The target is a PIN domain-containing protein from Hyphomicrobiales: MSDLIVDASVAVKWFVPEDESNEAERLFEKTVRLFAPTIILGEVANALWKVVRRGDMPREAGLEAVGELPGYFNLLFDTDTVLSAAFDMACDLDHPIYDCLYVESARRFDMPLLTADVRLIRKLAGTPYGGHVIPLAQWRP

The starting design is a 65-residue minibinder: LKEEAEVLVNELIKMGFDPREVLDVVFEVEEIFIAEGRDDFEEFLAEVMERLAKLKEEKDDDDDD

Backbone model:
Amino acid sequence: MSDLIVDASVAVKWFVPEDESNEAERLFEKTVRLFAPTIILGEVANALWKVVRRGDMPREAGLEAVGELPGYFNLLFDTDTVLSAAFDMACDLDHPIYDCLYVESARRFDMPLLTADVRLIRKLAGTPYGGHVIPLAQWRP
Amino acid sequence: LKEEAEVLVNELIKMGFDPREVLDVVFEVEEIFIAEGRDDFEEFLAEVMERLAKLKEEKDDDDDD
């Protein structure tokens, strides 16, 4: 069993064809369990809303995706369980808190964060937090 | 049972239980209940709490590993 925290950069690829969508779909293999803080729901919905607004996705497809999203996770946990430590981390890294919520989730739950956000990966390189993160492109079962 | 398990996980973490241990126990008990066709939440909760208590005692006594 591979237990993974995923962030919105990965989850959006389930609904929007883009680079690494094939890699993101491999996360549905039965040997994988997927976890995230509940903030992921709002972040993915906002990303899909932008896609709909620019005309790249029908509104009805966006609604369907938002409705399906929670069921893709083995468990979603309350964002407030990691909020204080993530705030402290955001201050230490001088980095936006939304990414730090995912990094702290990985640390707190003792499982890796899978992300496609190259800026986050680069920011964490050389810090104690870098060991918690796996790039989606490099993930193997 | 899934929605109830999510609530339980969040409650236990807020109470100070170790998140990794909570997840492992909750998913293990969930598999058992699914295989046995059980869906009684009070029984589920009792099994989870018993296993968490057992893990705590094993960690206190486990100095051979």

The site combines a hydrophobic surface, formed by target Phe35, Leu75 and Phe77 on strands and Phe109 on a helix, with charged residues including Asp3, Arg33, Asp78 and Asp80. The binder meets it with the first two of its three helices. All structures and outcomes here are computed, so each verdict reflects a prediction about the interface and not a measured affinity.

Step 1, N10S + P19L + F27L, gives far lower predicted affinity than the start. Originally, binder Asn10 hydrogen-bonds to the backbone of target Asp78, binder Pro19 rests against target Arg108 and Phe109, and binder Phe27 covers target Arg33, Phe35, Asn74 and Leu75. The variant has no reliable bound arrangement, and the loss cannot be assigned to any one mutation.

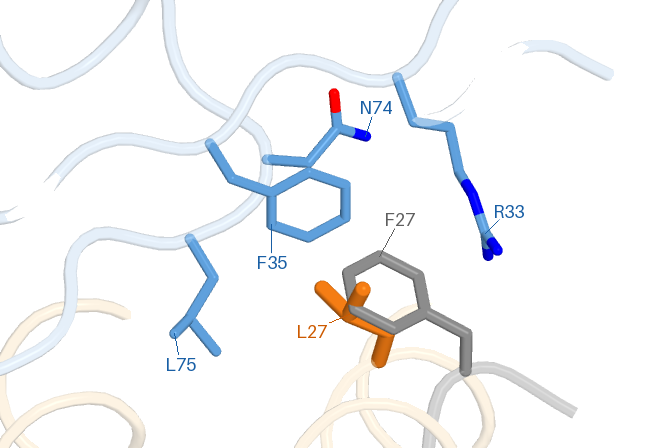
F27L is shown with target Arg33, Phe35, Asn74 and Leu75, with the old side chain gray, the new one orange and target residues blue. In every panel, a dashed line is a polar contact in that particular model; some don't hold up in repeat predictions, and the text doesn't count them.

In step 2, E6L + V9M + L23F, predicted affinity is lower. All three original side chains touch target Leu75, and binder Glu6 also hydrogen-bonds to the backbone of target Leu76. Leucine cannot supply that bond, and the larger methionine and phenylalanine may crowd the surface, though the new contacts are uncertain.

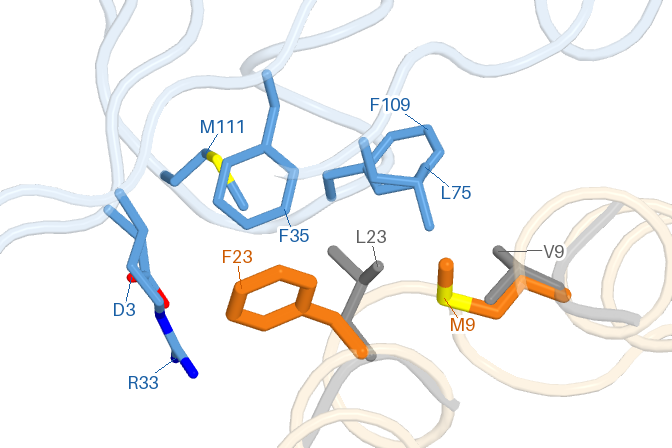
L23F and V9M are overlaid on the earlier pose near target Phe35, Leu75 and Phe109.

Step 3, K2R + E6M + F27I, also lowers predicted affinity. It replaces two residues that bond to the target backbone, binder Lys2 at target Phe73 and binder Glu6 at target Leu76. Disturbing these bonds could loosen the first helix, but the variant cannot be placed well enough to tell.

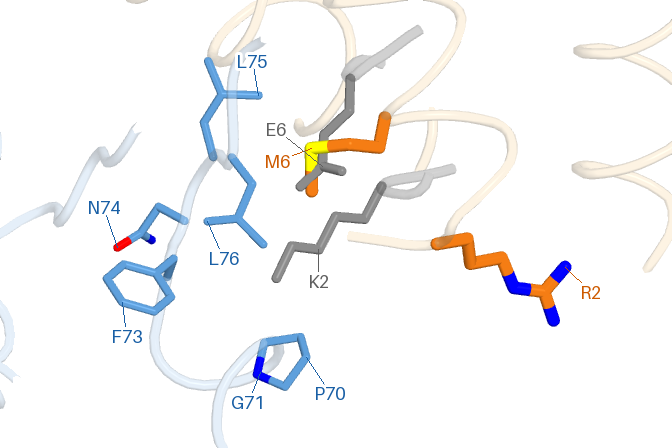
E6M and K2R appear beside target Pro70, Phe73, Leu75 and Leu76.

With K59R in step 4, predicted affinity is about the same. This position lies on the binder's third helix, where neither lysine nor arginine keeps a contact with the target.

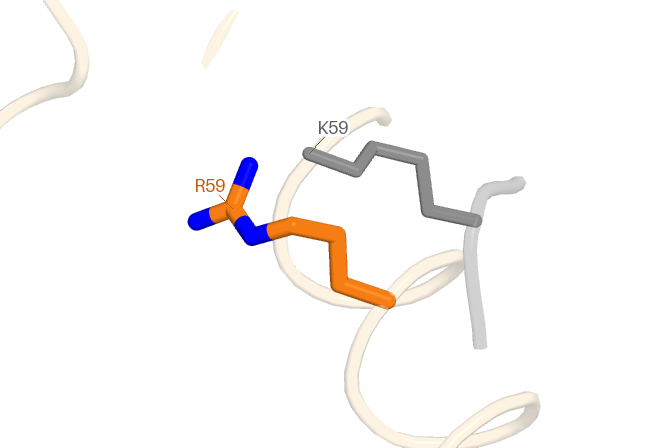
K59R is shown with no target residue close enough to draw.

Step 5, K14R, leaves predicted affinity essentially unchanged. Binder Lys14, on the first helix, forms salt bridges with target Asp78 and Asp80. Arginine keeps them and also lies against Asp78, so the shared positive charge seems to matter more than the added packing.

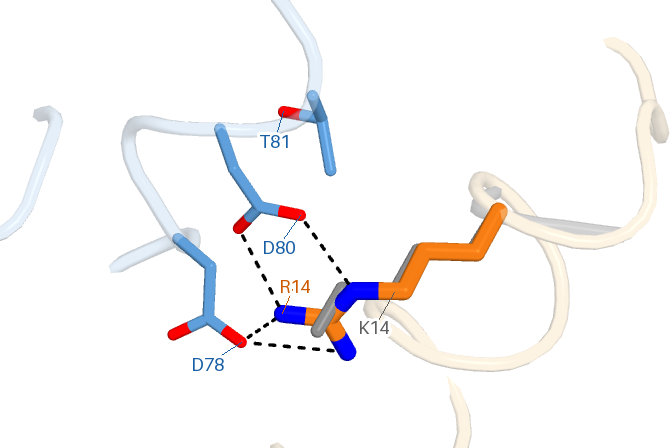
K14R is drawn with target Asp78, Asp80 and Thr81.

R20H, in step 6, brings lower predicted affinity. Binder Arg20, on the second helix, sits near the like charge of target Arg33, but it pairs with target Asp3 and leans on Phe109 and Asp110. The shorter, mostly neutral histidine probably cannot sustain that salt bridge, although its placement is uncertain.

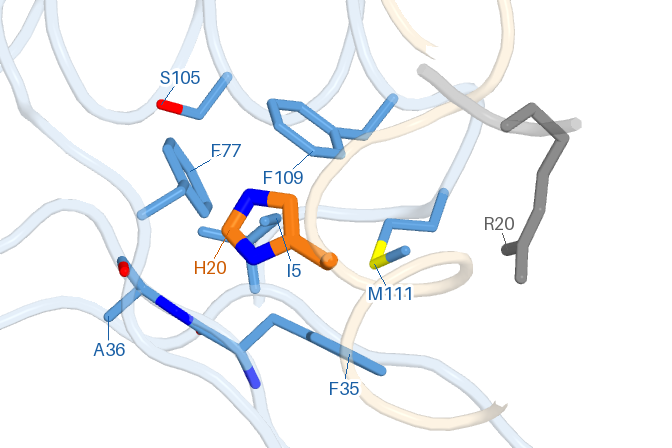
R20H is overlaid on the earlier pose near target Phe35, Phe77, Phe109 and Met111.

Step 7 combines E6M + N10S + K14Y, and predicted affinity is far lower. The original residues form a polar stripe along the first helix, bonding to the target backbone at Leu76 and Asp78 and pairing with the charges of Asp78 and Asp80. No dependable complex emerges, plausibly because the whole stripe changes at once. The start remains the running best.

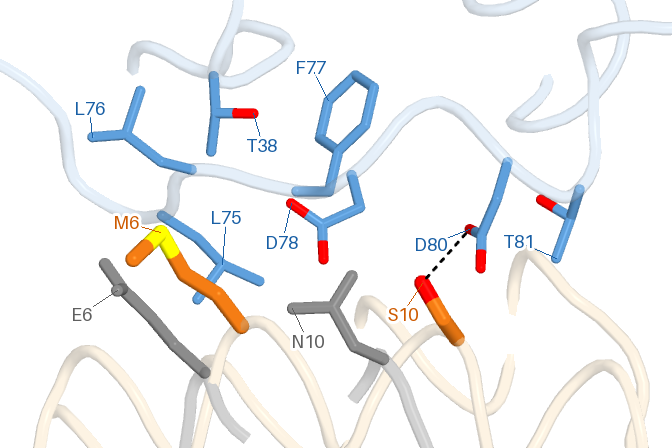
N10S and E6M are shown along target Leu75, Leu76, Phe77 and Asp78.

Step 8 combines I13A + K14R + P19H, and predicted affinity is higher. Binder Ile13 presses against target Thr81 and Phe109, whereas alanine only grazes Thr81. Binder His19 keeps proline's contacts with target Arg108 and Phe109 and adds a hydrogen bond to Thr81. Binder Arg14 retains the salt bridges while settling against target Asp78, Asp80 and Thr81, and binder Asn10 gains a hydrogen bond to the Asp78 side chain. The smaller alanine may give its neighbours room, but credit belongs to the combination. All three mutations carry forward.

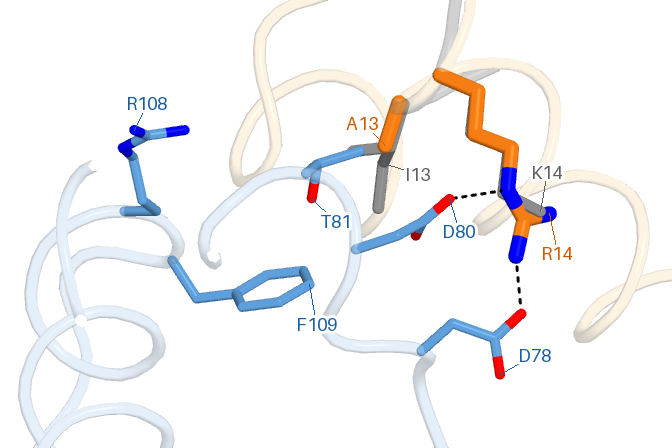
K14R and I13A appear with target Asp78, Asp80, Thr81 and Phe109.

After K2T + R20F + L23I in step 9, predicted affinity is far lower than for the running best. Threonine may be too short to reach the backbone of target Phe73, phenylalanine cannot form a salt bridge with target Asp3, and isoleucine reshapes the side chain facing target Phe35 and Phe109. The new contacts are unresolved, but the result agrees with step 6 in suggesting that binder Arg20 matters.

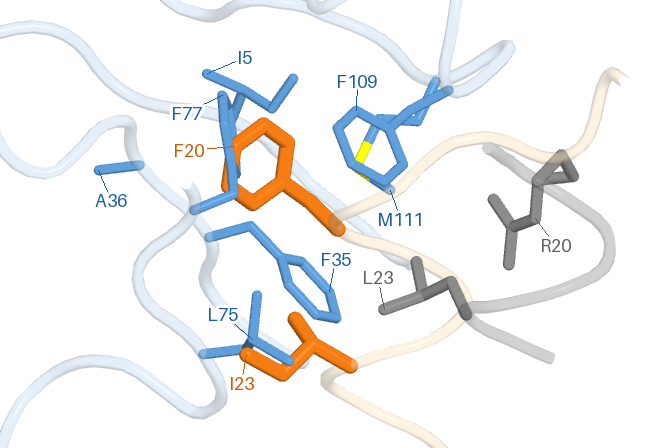
R20F and L23I are overlaid on the earlier pose near target Phe35, Leu75 and Phe109.

Step 10, F27L alone, yields higher predicted affinity and becomes the running best. On the second helix, binder Phe27 spreads across target Arg33, Phe35, Asn74 and Leu75, while leucine touches only Phe35. The reduced contact does not itself explain the gain, though a smaller hydrophobic group may seat more easily. This suggests that the loss in step 1 involves the other mutations, allowing for the changed background.

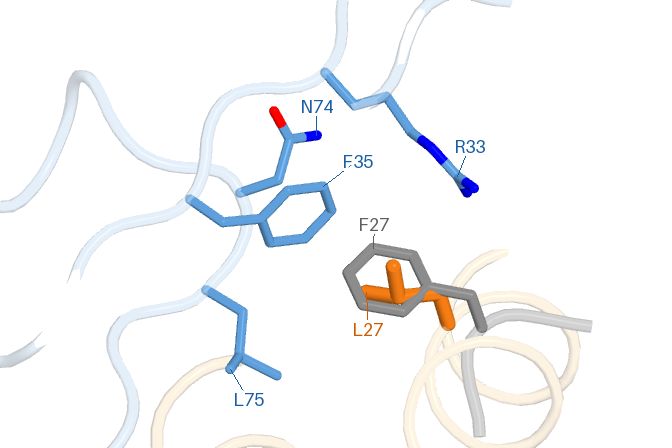
F27L is drawn among target Arg33, Phe35, Asn74 and Leu75.

For step 11, E11L + D18N + D62A, predicted affinity is far lower. Binder Glu11 on the first helix, Asp18 in a loop and Asp62 on the third helix have no lasting target contacts, yet the variant has no reliable bound position. The contacts do not explain this; removing three negative charges might affect the binder's fold or charge balance.

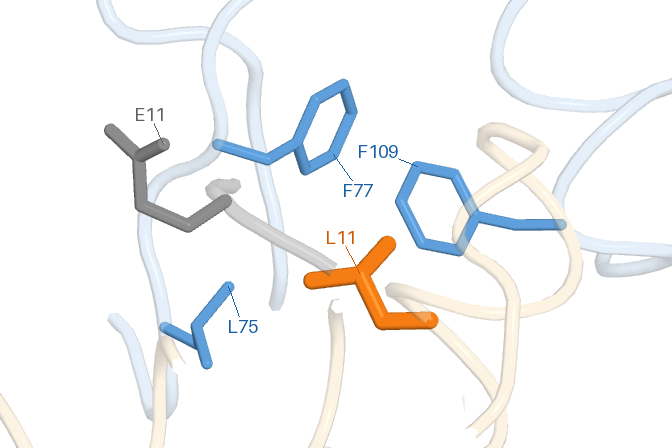
E11L is overlaid on the earlier pose with target Leu75, Phe77 and Phe109.

N10Q, in step 12, sends predicted affinity far lower. Binder Asn10 lies against target Phe77 and Asp78 and hydrogen-bonds to both the backbone and side chain of Asp78. Glutamine still touches Asp78 but loses the bonds and the Phe77 contact. It carries the same amide one methylene farther out, so this position appears to need exact reach as well as polarity.

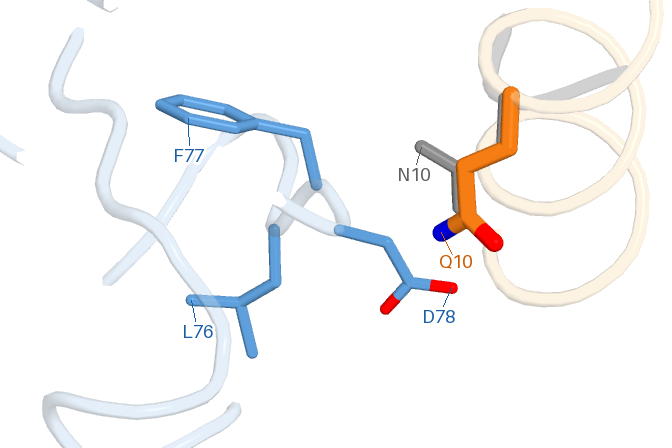
N10Q is shown beside target Leu76, Phe77 and Asp78.

Step 13 introduces I32E + D40S + F44M, with higher predicted affinity. These positions lie in the binder's second helix, a loop and the third helix, and none holds a target contact before or after. Any benefit is presumably indirect, perhaps through how the helices sit together. All three join the running best.

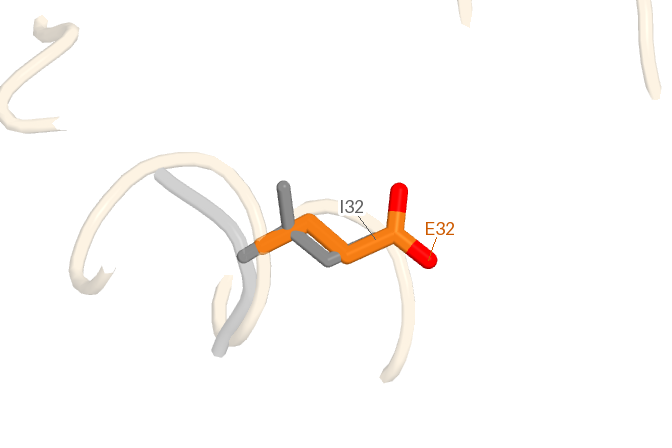
I32E is shown with no target residue near enough to include.

In step 14, D62A makes no appreciable difference to predicted affinity. Neither side chain engages the target from this third-helix position. The loss in step 11 therefore more likely involves E11L, D18N or the combination.

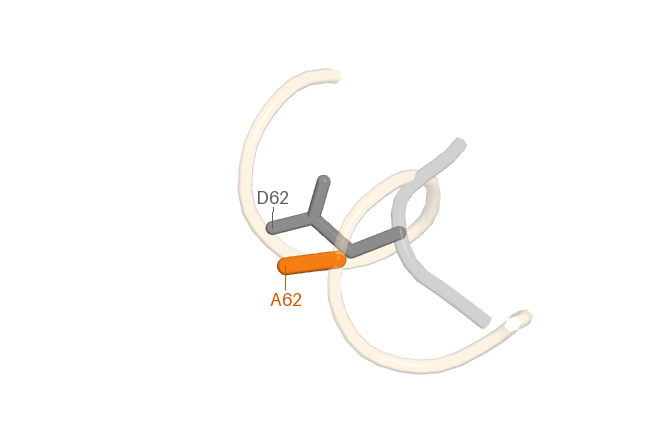
D62A appears without any nearby target residue.

Step 15, M15E + I34A + L55V, leaves predicted affinity about level. There is one mutation in each binder helix, and neither the old nor the new residues contact the target consistently. The set is tolerated but not carried forward.

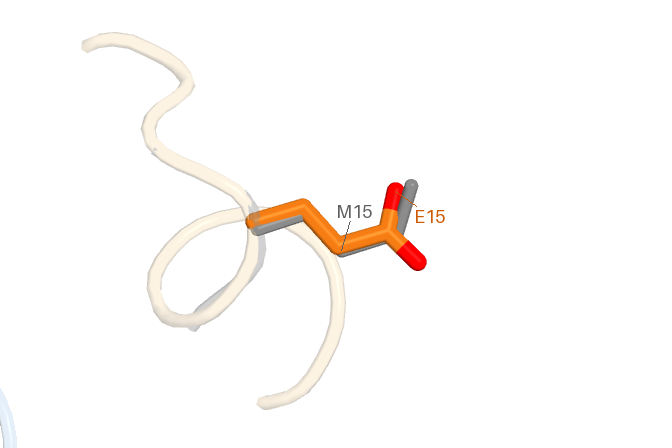
M15E is shown with no target residue in drawing range.

With A5I + N10L + R14W in step 16, predicted affinity is far lower. Binder Ala5 only brushes target Leu75, but binder Asn10 and Arg14 supply the hydrogen bonds and salt bridges around target Asp78 and Asp80. The variant cannot be placed reliably. Hydrophobic replacements probably leave that acidic patch without suitable partners, consistent with the other losses involving Asn10.

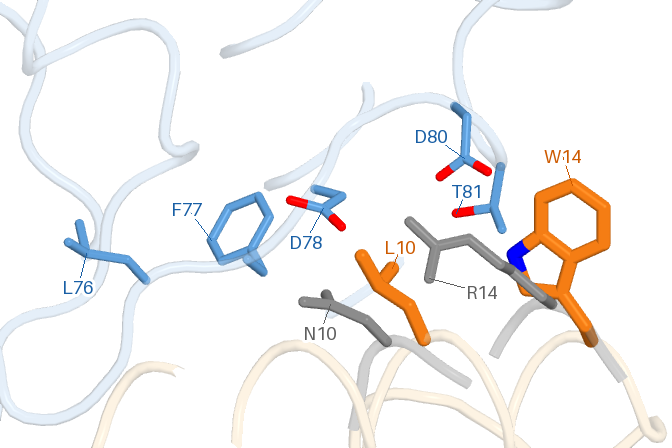
N10L and R14W are overlaid on the earlier pose near target Phe77, Asp78 and Asp80.

Step 17, the reversion A13I, gives about the same predicted affinity and is not kept. Isoleucine regains its packing against target Thr81 and Phe109. Meanwhile binder Val9 loses contact with target Phe109, binder Arg14 stops resting on target Asp80, and binder His19 loses its hydrogen bond to target Thr81. These changes may offset one another, and alanine does not appear essential in this background.

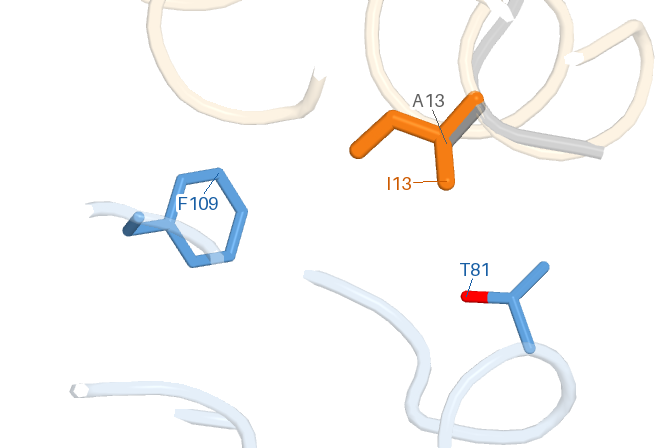
A13I is drawn with target Thr81 and Phe109.

The best design overall comes from step 13, carries I13A + K14R + P19H + F27L + I32E + D40S + F44M, and has far higher predicted affinity than the start, with a confidently modelled interface. Its sequence is: LKEEAEVLVNELARMGFDHREVLDVVLEVEEEFIAEGRDSFEEMLAEVMERLAKLKEEKDDDDDD

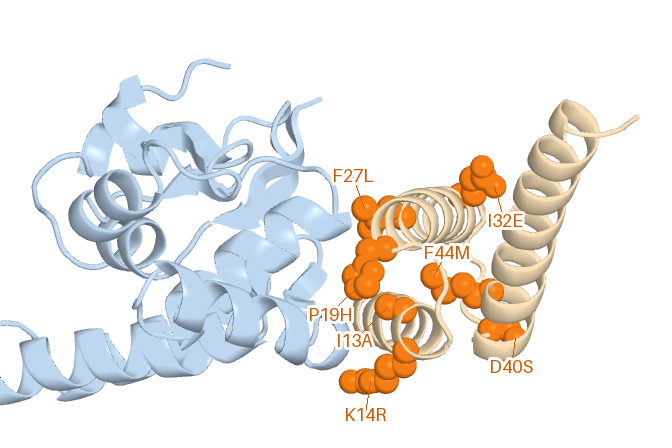
The whole final complex is shown with the target pale blue, the binder pale orange and side chains that differ from the start as orange spheres.

For this target, the predictions favor a first helix with closely fitted polar side chains. The clearest requirement is binder Asn10, bonded to target Asp78, where even glutamine fares badly. Binder position 14 suits a positive charge, lysine or arginine, facing target Asp78 and Asp80. Binder Lys2 and Glu6 bond to the target backbone and seem worth keeping, though they are changed only in combinations.

On the second helix, the predictions favor binder Arg20 paired with target Asp3, and leucine over phenylalanine at position 27 against target Phe35. Binder Val9 and Leu23 cover target Leu75 and Phe109, binder His19 fits beside target Thr81, Arg108 and Phe109 as part of a favorable combination, and position 13 accepts alanine or isoleucine. The predictions argue against replacing Asn10 or Arg20, trading the polar stripe for hydrophobic bulk, and assuming that residues without target contacts, such as binder Glu11 and Asp18, are free to change.